# Changing an antibody Fv against 2-iminobutanoate/2-iminopropanoate deaminase

The target is 2-iminobutanoate/2-iminopropanoate deaminase, an enzyme that hydrolyzes reactive imine intermediates. The site consists mostly of loops, rich in glycine, alanine and proline, with a short stretch of strand.

Target sequence: MSSIIRKIINTSKAPAAIGPYSQAVVVDRTMYVSGQLGMDPASGQLVEGGVQAQTKQALVNMGEILKEAGCGYDSVVKTTVLLADMNDFVSVNDVYKTFFSSSFPARAAYQVAALPRGGLVEIEAVAVLGPLTEVS

Starting Fv: VH: QVQLQESGPGLVKPSQTLSLTCSFSGFSASSTNYAIGWIRQPSGKGLEWLAYIIDDEYARYNPSLKSRLTISKDTSKNQVSLKITSVTAADTAVYFCARIYDYTSDYWGQGTLVTVSS VL: DIQMTQSTSSLSASVGDRVTITCRASQRISDEVAWYQQKPGKAVKLLIYYASKLHSGVPSRFSGSGSGTDYTLTISSLQQEDFATYFCQQTLNIPWTFGQGTKLEIK

The predicted pose of the binder on its target:
């Protein structure tokens, strides 16, 4: 192959990447999605309603970034779930499972000392573009 | 070296539209990793954040002024413009533009005074 | 809106003094605080971001500290060029509000 294509993904329907990062980067068929906070992209503020509302908004933001790349939640093969408080893990799962109900990504989940913006949850993802065939 | 410079009309009559331009250099106008913002300071008073813009599809405004503000970017000219409609004496201030990186205003222009007077 | 309060509007000190300027937020702001220096006729300068991080080119005598709602800017040994007005700003929620400023006057 001559060169590897790298594509920067940017959509106004997700929180802007103001700083040294991209919302997502695609290399060949692999998509690396930046960690999403529960921020309303229109207001630039964390949504009200606690960790479950923030989890929903983070995954909605991820979905907009995935859509901009021409894929969706079914393309996601790996997530990392960062928590401000591990006691929230079950509450986060209750929301998370509604976005990935057909084929769950591989996942790490752990507590951090702090999240940007005072967030309660942050979720990053790796996706693979193109149709995926399930085998058993 | 990052530089920003404001230009404006100096004097504007009440009820008119105030138009300001920020010319900048030392970073790419097409980059989405930076925003350009506007801040104002009435004489002897504090600073008030007005708006920022990343690109034509991403601008955010101070909610108290949103109905009167329009911010726009011309990437071919490395310029950002701010318009304030229906001005009053309360809009008399020094107007600054600044680059925003990691949510802070890391480089500012020197400011331009705009006086609203009949 | 998050209110930022600098309780001292003017402060006098001598060269060599240690000076502390305080800023209080009306709610917790998760260290999303910047400090700026303003001198007449000059561009405003960023000094400190994220409550405690020193911006490039800023002398090491400047430092920031605090957490929750209470934040401080410290000048460890005041120099003559430090005569200026100092502002804090919260950067958590729009509108990104500023404190009213503290004017530092050198005796």
């Amino acid at each position: 192959m001559s060169s590897i294509i790298r594509k920067i993904i940017n959509t106004s329907k997700a929180p802007a990447a103001i700083g040294p990062y991209s919302q997502a980067v695609v290399v060949d068929r692999t998509m690396y999605v930046s960690g999403q906070l529960g921020m309303d992209p229109a207001s630039g503020q964390l949504v009200e309603g606690g960790v479950q509302a923030q989890t929903k908004q983070a995954l909605v933001n991820m979905g907009e970034i995935l859509k901009e790349a021409g894929c969706g939640y079914d393309s996601v093969v790996k997530t990392t779930v960062l928590l401000a408080d591990m006691n929230d893990f079950v509450s986060v799962n209750d929301v998370y499972k509604t976005f990935f109900s057909s084929s769950f990504p591989a996942r790490a989940a752990y507590q951090v000392a702090a999240l940007p913006r005072g967030g309660l949850v942050e979720i990053e993802a790796v996706a693979v573009l193109g149709p995926l065939t399930e085998v058993s | 070296q990052v530089q920003l410079q404001e230009s404006g009309p100096g004097l504007v009559k009440p009820s008119q539209t105030l138009s300001l331009t920020c010319s900048f250099s030392g970073f790419s106008a097409s980059s989405t990793n930076y925003a350009i913002g506007w801040i104002r300071q009435p004489s002897g008073k504090g600073l008030e954040w007005l708006a920022y813009i990343i690109d034509d599809e991403y601008a955010r405004y101070n909610p108290s002024l949103k109905s009167r503000l329009t911010i726009s970017k011309d990437t071919s000219k490395n310029q950002v413009s701010l318009k304030i409609t229906s001005v009053t004496a309360a809009d008399t201030a020094v107007y600054f533009c600044a680059r925003i990186y990691d949510y802070t205003s890391d480089y500012w222009g020197q400011g331009t005074l705009v006086t609203v007077s009949s | 809106d998050i209110q930022m309060t600098q309780s001292t509007s003017s402060l006098s000190a001598s060269v060599g003094d240690r000076v502390t300027i305080t800023c209080r937020a009306s709610q917790r702001i998760s260290d999303e605080v910047a400090w700026y220096q303003q001198k007449p006729g000059k561009a405003v300068k960023l000094l400190i971001y994220y409550a405690s991080k020193l911006h490039s080119g800023v002398p090491s005598r400047f430092s920031g500290s605090g957490s929750g709602t209470d934040y401080t800017l410290t000048i460890s040994s005041l120099q003559q060029e430090d005569f200026a007005t100092y502002f804090c700003q919260q950067t958590l929620n729009i509108p990104w509000t500023f404190g009213q400023g503290t004017k530092l006057e050198i005796k």

Binder residues are labeled heavy-chain or light-chain and numbered sequentially along each chain, not by an antibody scheme. All structures and outcomes here are computed predictions, not assay measurements.

At the start, the heavy chain meets the target loop from Ser12 to Tyr21 and reaches Pro41 and Ala42, while the light chain meets target Gln45 and Arg117. This Fv is the first running best.

## Heavy-chain Y103D + light-chain N93L

With Y103D + N93L, predicted binding comes out far weaker than for the running best. Heavy-chain Tyr103 had rested against target Arg117, and light-chain Asn93 against target Gln45. An aspartate might seem a natural partner for arginine, but it lacks the ring's broad packing surface. The design cannot be placed reliably on the target, and neither change can be singled out.

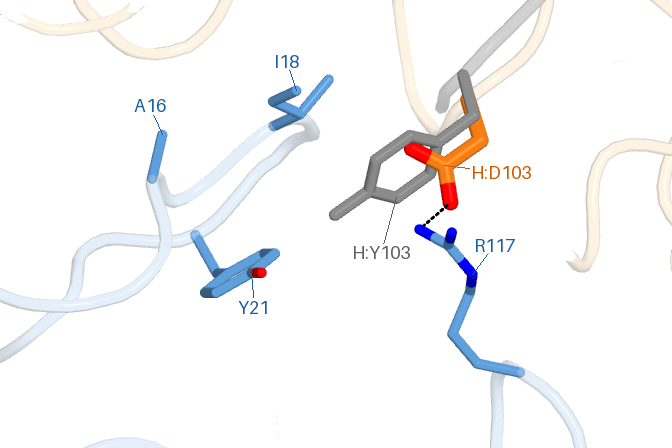
Heavy-chain Y103D near target Ile18 and Arg117, with the old side chain gray, the new one orange and target residues blue. The close-ups each come from a single predicted structure, whose polar contacts are dashed; the discussion ignores those that don't recur across predictions.

## Light-chain E32Y

Our model suggests that E32Y greatly hinders recognition of the target. Light-chain Glu32 had lain against target Arg117 and formed a salt bridge with it. Neutral tyrosine cannot pair charges, which may help explain why no dependable binding mode emerges.

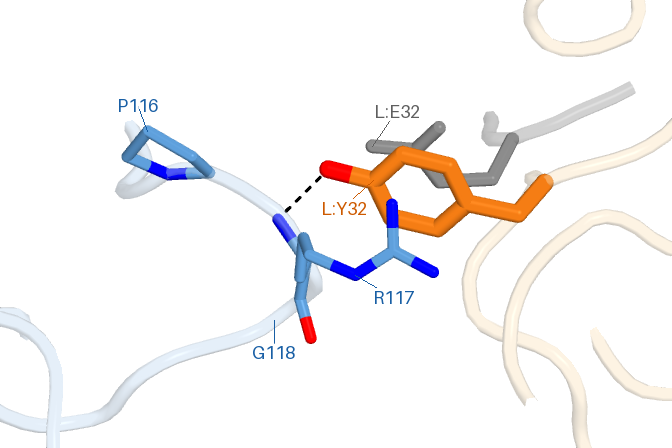
Light-chain E32Y beside target Pro116, Arg117 and Gly118.

## Light-chain N93K

With N93K, the predicted hold on the target is essentially unchanged. Lysine leans on target Gln45 as asparagine does, so this contact seems to accept either polar side chain. The starting Fv remains the running best.

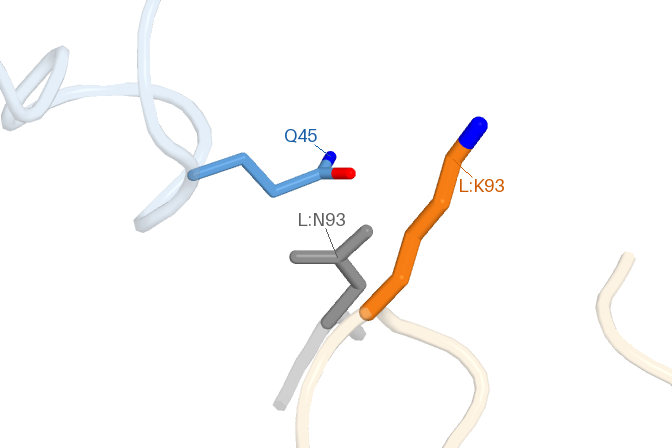
Light-chain N93K beside target Gln45.

## Heavy-chain N33L + E57Y + D102F

Modeling suggests that, upon N33L + E57Y + D102F, the binder loses much of its affinity. Heavy-chain Asn33 had hydrogen-bonded to the backbone of target Gly19 and Tyr21, which a leucine side chain cannot do. Heavy-chain Glu57 and Asp102 had only grazed the target. Losing the amide is a plausible cause, but there is no trustworthy complex to inspect.

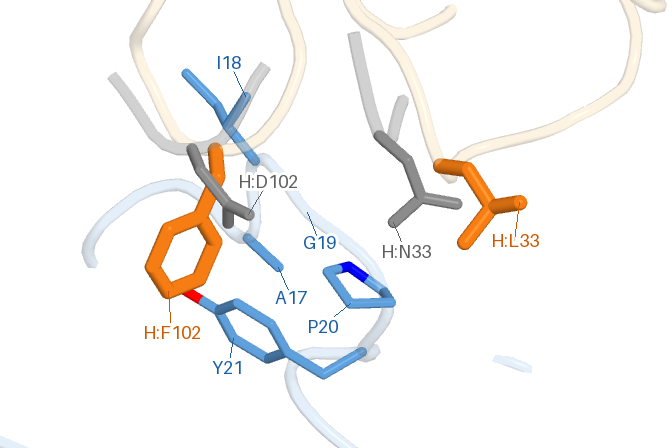
Heavy-chain N33L + D102F along target Ala17 to Tyr21.

## Heavy-chain N33L + Y101M + D102I

Introduce N33L + Y101M + D102I and what you get is a steep decline in predicted binding. The same amide is removed, along with the heavy-chain Tyr101 ring that covered target Gly19 and Pro20. Placement is again uncertain, and suspicion falls on the shared N33L without isolating it.

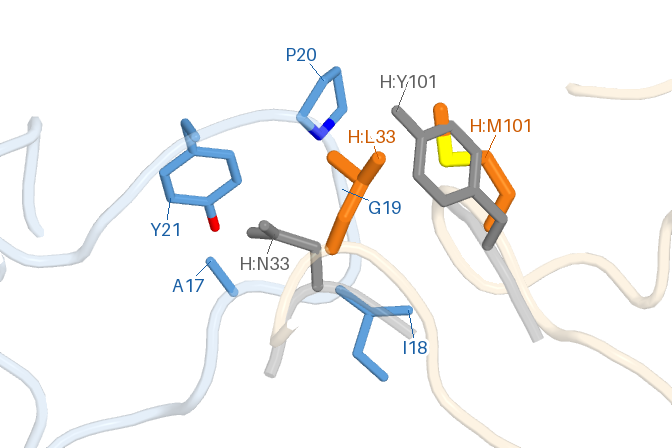
Heavy-chain N33L + Y101M along target Ala17 to Tyr21.

## Heavy-chain D55N + Y58Q + light-chain I94L

With D55N + Y58Q + I94L, computed binding comes out stronger than for the running best. Heavy-chain Asn55 gives up a faint contact with target Asn10. Heavy-chain Gln58 stays against target Ser12 but loses tyrosine's packing and hydrogen bond at Ala16. Light-chain Leu94 forms a backbone hydrogen bond to target Gln45, which isoleucine only brushed. That bond may outweigh the losses, although the credit cannot be divided. All three changes carry forward.

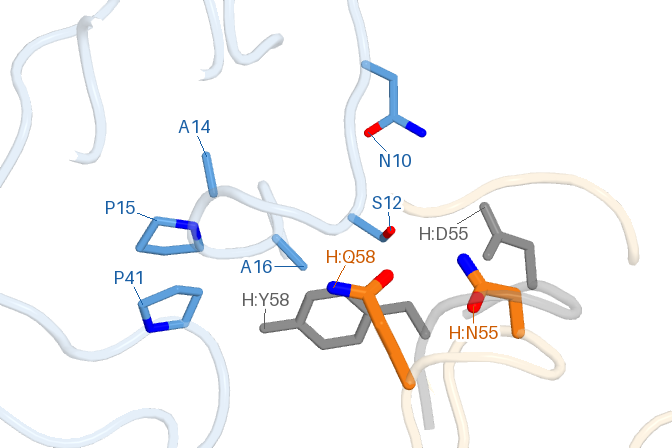
Heavy-chain D55N + Y58Q near target Asn10, Ser12 and Ala16.

## Heavy-chain R60Y

Our model suggests that R60Y greatly enhances recognition. Like arginine, heavy-chain Tyr60 hydrogen-bonds to the backbone of target Pro41, but it packs against Ser43 and Gly44 instead of Ala42. A flat ring probably suits these small residues, which leave the backbone accessible.

Elsewhere, heavy-chain Gln58 gains hydrogen bonds to the backbone of target Ser12 and Ala14, and heavy-chain Ile54 reaches target Ala16, while light-chain Asn93 stops packing against target Gln45. This design becomes the running best.

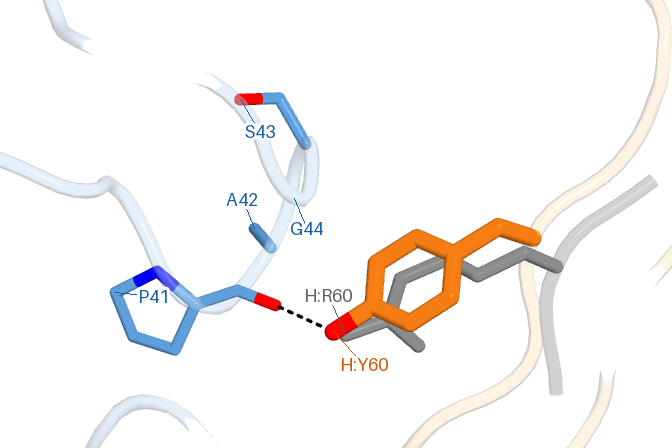
Heavy-chain R60Y beside target Pro41 to Gly44.

## Heavy-chain Y52M + Y60Q + light-chain L92N

With Y52M + Y60Q + L92N, the modeled hold loosens sharply. Heavy-chain Gln60 keeps only target Ser43, and heavy-chain Met52 loses a marginal contact with target Ile18. Light-chain Asn92 retains neither leucine's packing nor its backbone hydrogen bond at target Arg117, which also loses heavy-chain Tyr103. Both patches thus appear weakened, despite a new contact between light-chain Leu94 and target Gly44.

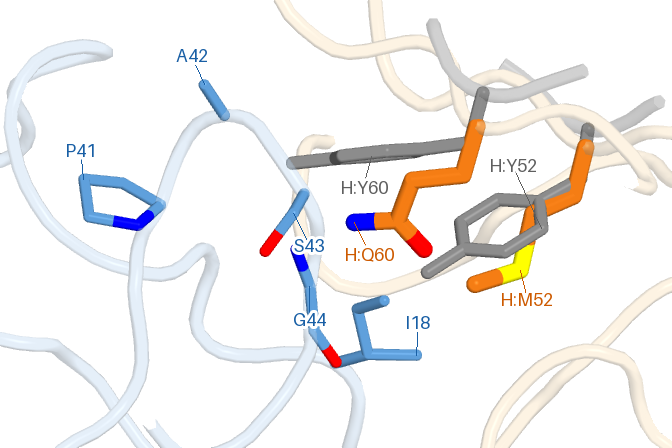
Heavy-chain Y52M + Y60Q near target Ile18 and Pro41 to Gly44.

## Heavy-chain I54V + Y101F

Modeling suggests that, upon I54V + Y101F, the binder gains affinity. Heavy-chain Val54 still meets target Ala16 and Ile18, and heavy-chain Phe101 still covers target Gly19 and Pro20. Heavy-chain Glu57 now settles against target Ser12. Trimming a carbon and a hydroxyl may improve the fit to this nonpolar loop, though the contacts do not show which matters. Both changes carry forward.

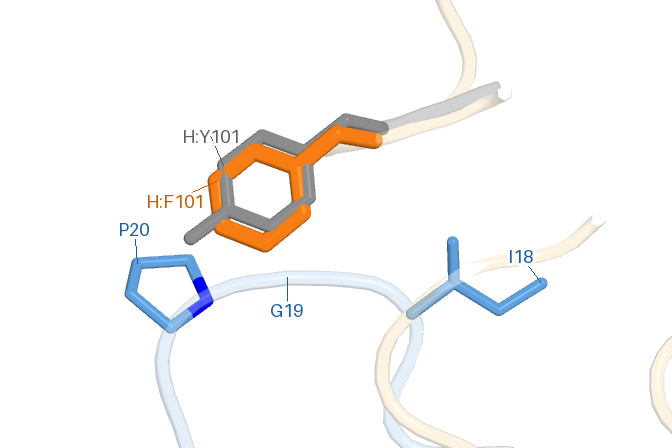
Heavy-chain Y101F beside target Ile18, Gly19 and Pro20.

## Heavy-chain Y60S + D102H + light-chain E32D

Introduce Y60S + D102H + E32D and the result is a large decline in predicted binding. Heavy-chain Ser60 bonds to the backbone of target Ser43 but loses the ring's packing and its bond to Pro41. The shorter light-chain Asp32 keeps the salt bridge to target Arg117, without glutamate's packing or its bond to that residue's backbone. New contacts from heavy-chain His102 to target Pro20 and heavy-chain Gln58 to target Pro41 apparently cannot compensate.

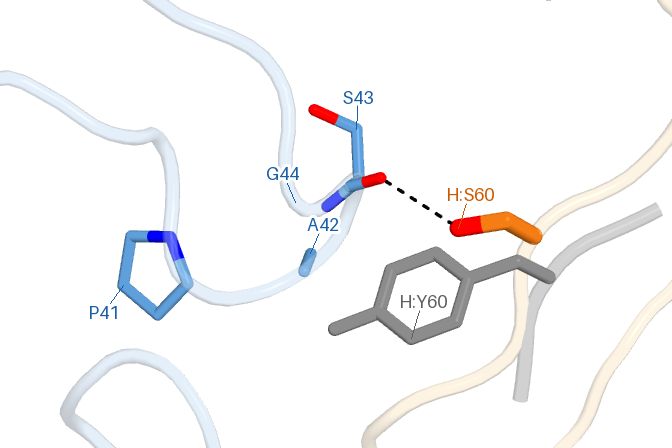
Heavy-chain Y60S beside target Pro41 to Gly44.

## Heavy-chain Q58S + light-chain S30G + T91Y

With Q58S + S30G + T91Y, predicted binding comes out weaker than for the running best. Heavy-chain Ser58 seems too short to keep glutamine's bonds to target Ser12 and Ala14. Heavy-chain Thr32, Asn33 and Glu57 also lose hydrogen bonds along that loop, although heavy-chain Asp56 gains packing there. Light-chain Gly30 drops a glancing contact with target Gly118, while light-chain Tyr91 preserves the backbone bond to target Arg117.

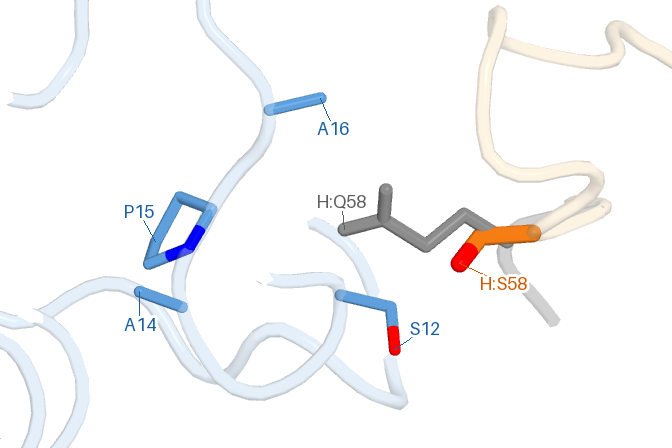
Heavy-chain Q58S near target Ser12 and Ala14.

## Heavy-chain N55D + Q58N + light-chain T91Y

Our model suggests that N55D + Q58N + T91Y has little effect on recognition. Heavy-chain position 55 still only skims target Ser12. Heavy-chain Asn58 keeps the bond to the Ser12 backbone but not to Ala14, and heavy-chain Thr32 loses packing at target Asn10. Light-chain position 91 bonds through its backbone, which may explain why tyrosine is tolerated. The running best stays as it is.

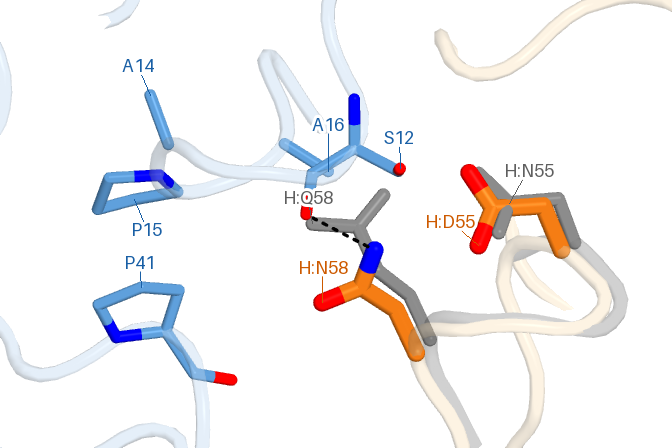
Heavy-chain N55D + Q58N near target Ser12, Ala14 and Pro41.

## Light-chain S30D + V33L + W96P

With S30D + V33L + W96P, the computed hold loosens. Light-chain position 30 grazes target Gly118 before and after, and the other two make no lasting target contact, so the contacts do not explain the result. Replacing tryptophan with proline might disturb the binder's own loop.

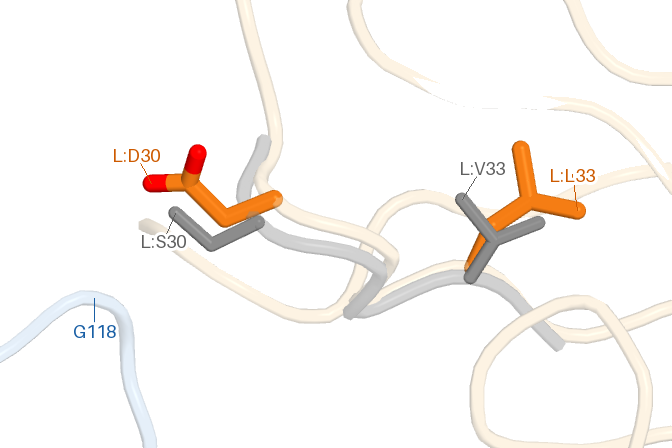
Light-chain S30D + V33L with target Gly118.

## Heavy-chain N33I + A35E

Modeling suggests that, upon N33I + A35E, the binder loses a great deal of affinity. Isoleucine's side chain cannot reproduce the bonds from heavy-chain Asn33 to the backbone of target Ala17, Gly19 and Tyr21. Heavy-chain Glu35 may also put a charge near nonpolar target Ile18. Both explanations are tentative, since the complex has no reliable geometry.

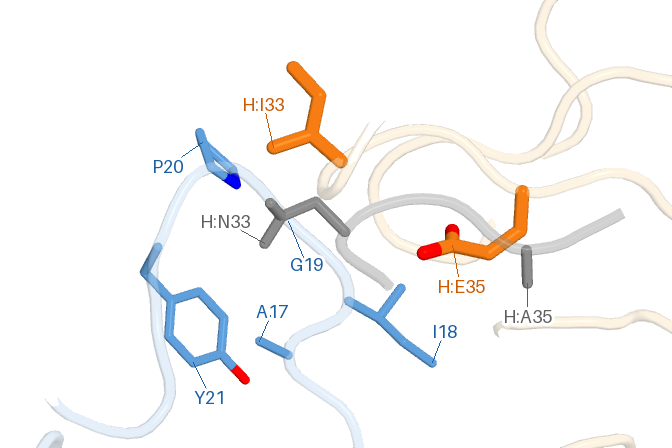
Heavy-chain N33I + A35E along target Ala17 to Tyr21.

## Heavy-chain N33D + F101M + light-chain E32P

Introduce N33D + F101M + E32P and predicted binding falls sharply. Heavy-chain Asp33 keeps only the backbone-to-backbone bond with target Gly19, probably because it has asparagine's shape without its hydrogen-bond donor. Heavy-chain Met101 still covers target Gly19 and Pro20, but light-chain Pro32 loses target Arg117 entirely. The bond from heavy-chain Thr32 to target Asn10 also disappears.

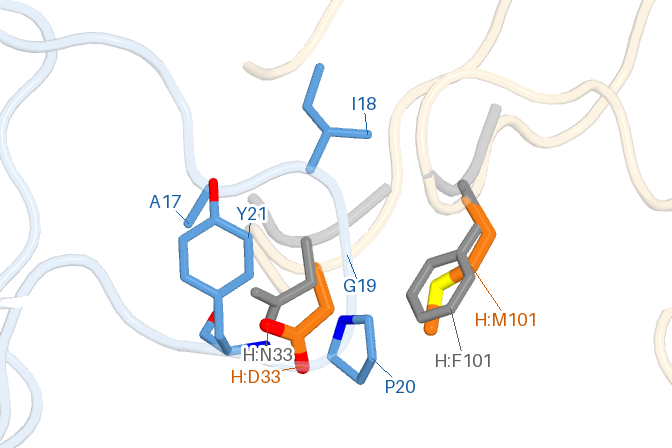
Heavy-chain N33D + F101M along target Ala17 to Tyr21.

## Heavy-chain F101G + light-chain E32Y

With F101G + E32Y, modeled binding comes out weaker than for the running best. Heavy-chain Gly101 has no side chain to cover target Gly19 and Pro20. Light-chain Tyr32 lies against target Arg117 and bonds to its backbone, but lacks the salt bridge. The penalty is milder than for E32Y alone in the starting Fv, suggesting that its cost depends on the surrounding interface.

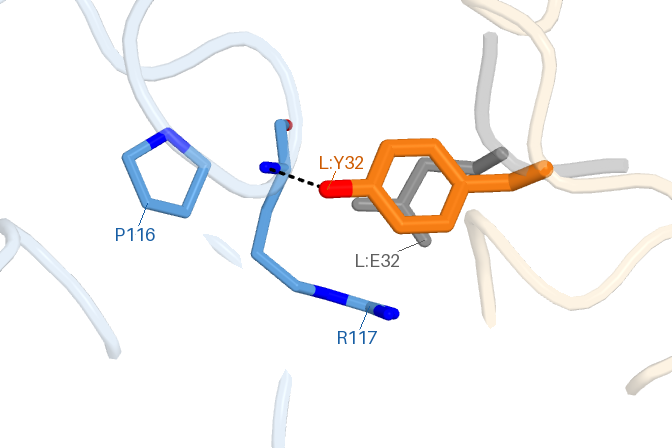
Light-chain E32Y beside target Pro116 and Arg117.

## Heavy-chain I54V + D55N + Y58Q + R60Y + Y101F + light-chain I94L

The best design overall carries these six changes. It is predicted to bind far better than the starting Fv, with a confidently modeled interface.

Final Fv: VH: QVQLQESGPGLVKPSQTLSLTCSFSGFSASSTNYAIGWIRQPSGKGLEWLAYIVNDEQAYYNPSLKSRLTISKDTSKNQVSLKITSVTAADTAVYFCARIFDYTSDYWGQGTLVTVSS VL: DIQMTQSTSSLSASVGDRVTITCRASQRISDEVAWYQQKPGKAVKLLIYYASKLHSGVPSRFSGSGSGTDYTLTISSLQQEDFATYFCQQTLNLPWTFGQGTKLEIK

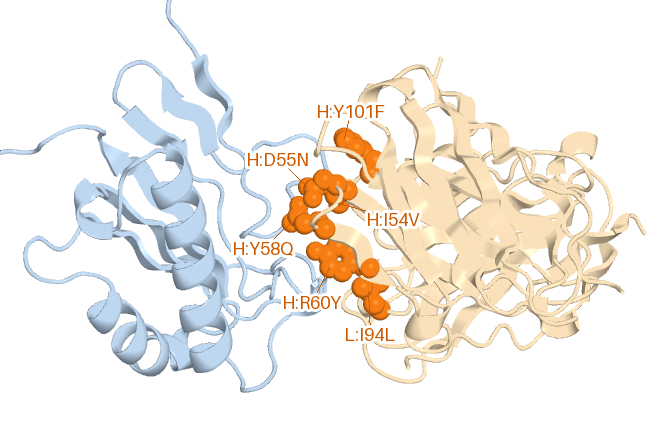
The final complex, with the target pale blue, the binder pale orange and side chains that differ from the start as orange spheres.

## What this target wants from a binder

Along target Asn10 to Tyr21, the predictions favor amides that bond to exposed backbone: asparagine at heavy-chain 33 and glutamine, or perhaps asparagine, at heavy-chain 58. Heavy-chain Thr32 and Glu57 add polar contacts, while heavy-chain Val54 and Phe101 cover the loop's nonpolar stretch. At target Pro41 to Gly44, they favor heavy-chain Tyr60, which offers both a ring and a hydroxyl and is the only gain traced to a single change.

Around target Arg117, they favor the charge and reach of light-chain Glu32, with packing from light-chain Leu92 and heavy-chain Tyr103. Light-chain position 91 contributes through its backbone, and light-chain Leu94 engages target Gln45.

The predictions argue against replacing heavy-chain Asn33 or light-chain Glu32, removing the rings at heavy-chain 60, 101 or 103, or shortening heavy-chain 58 to serine. Most of these cautions come from combined changes, so the cost of each alone remains uncertain.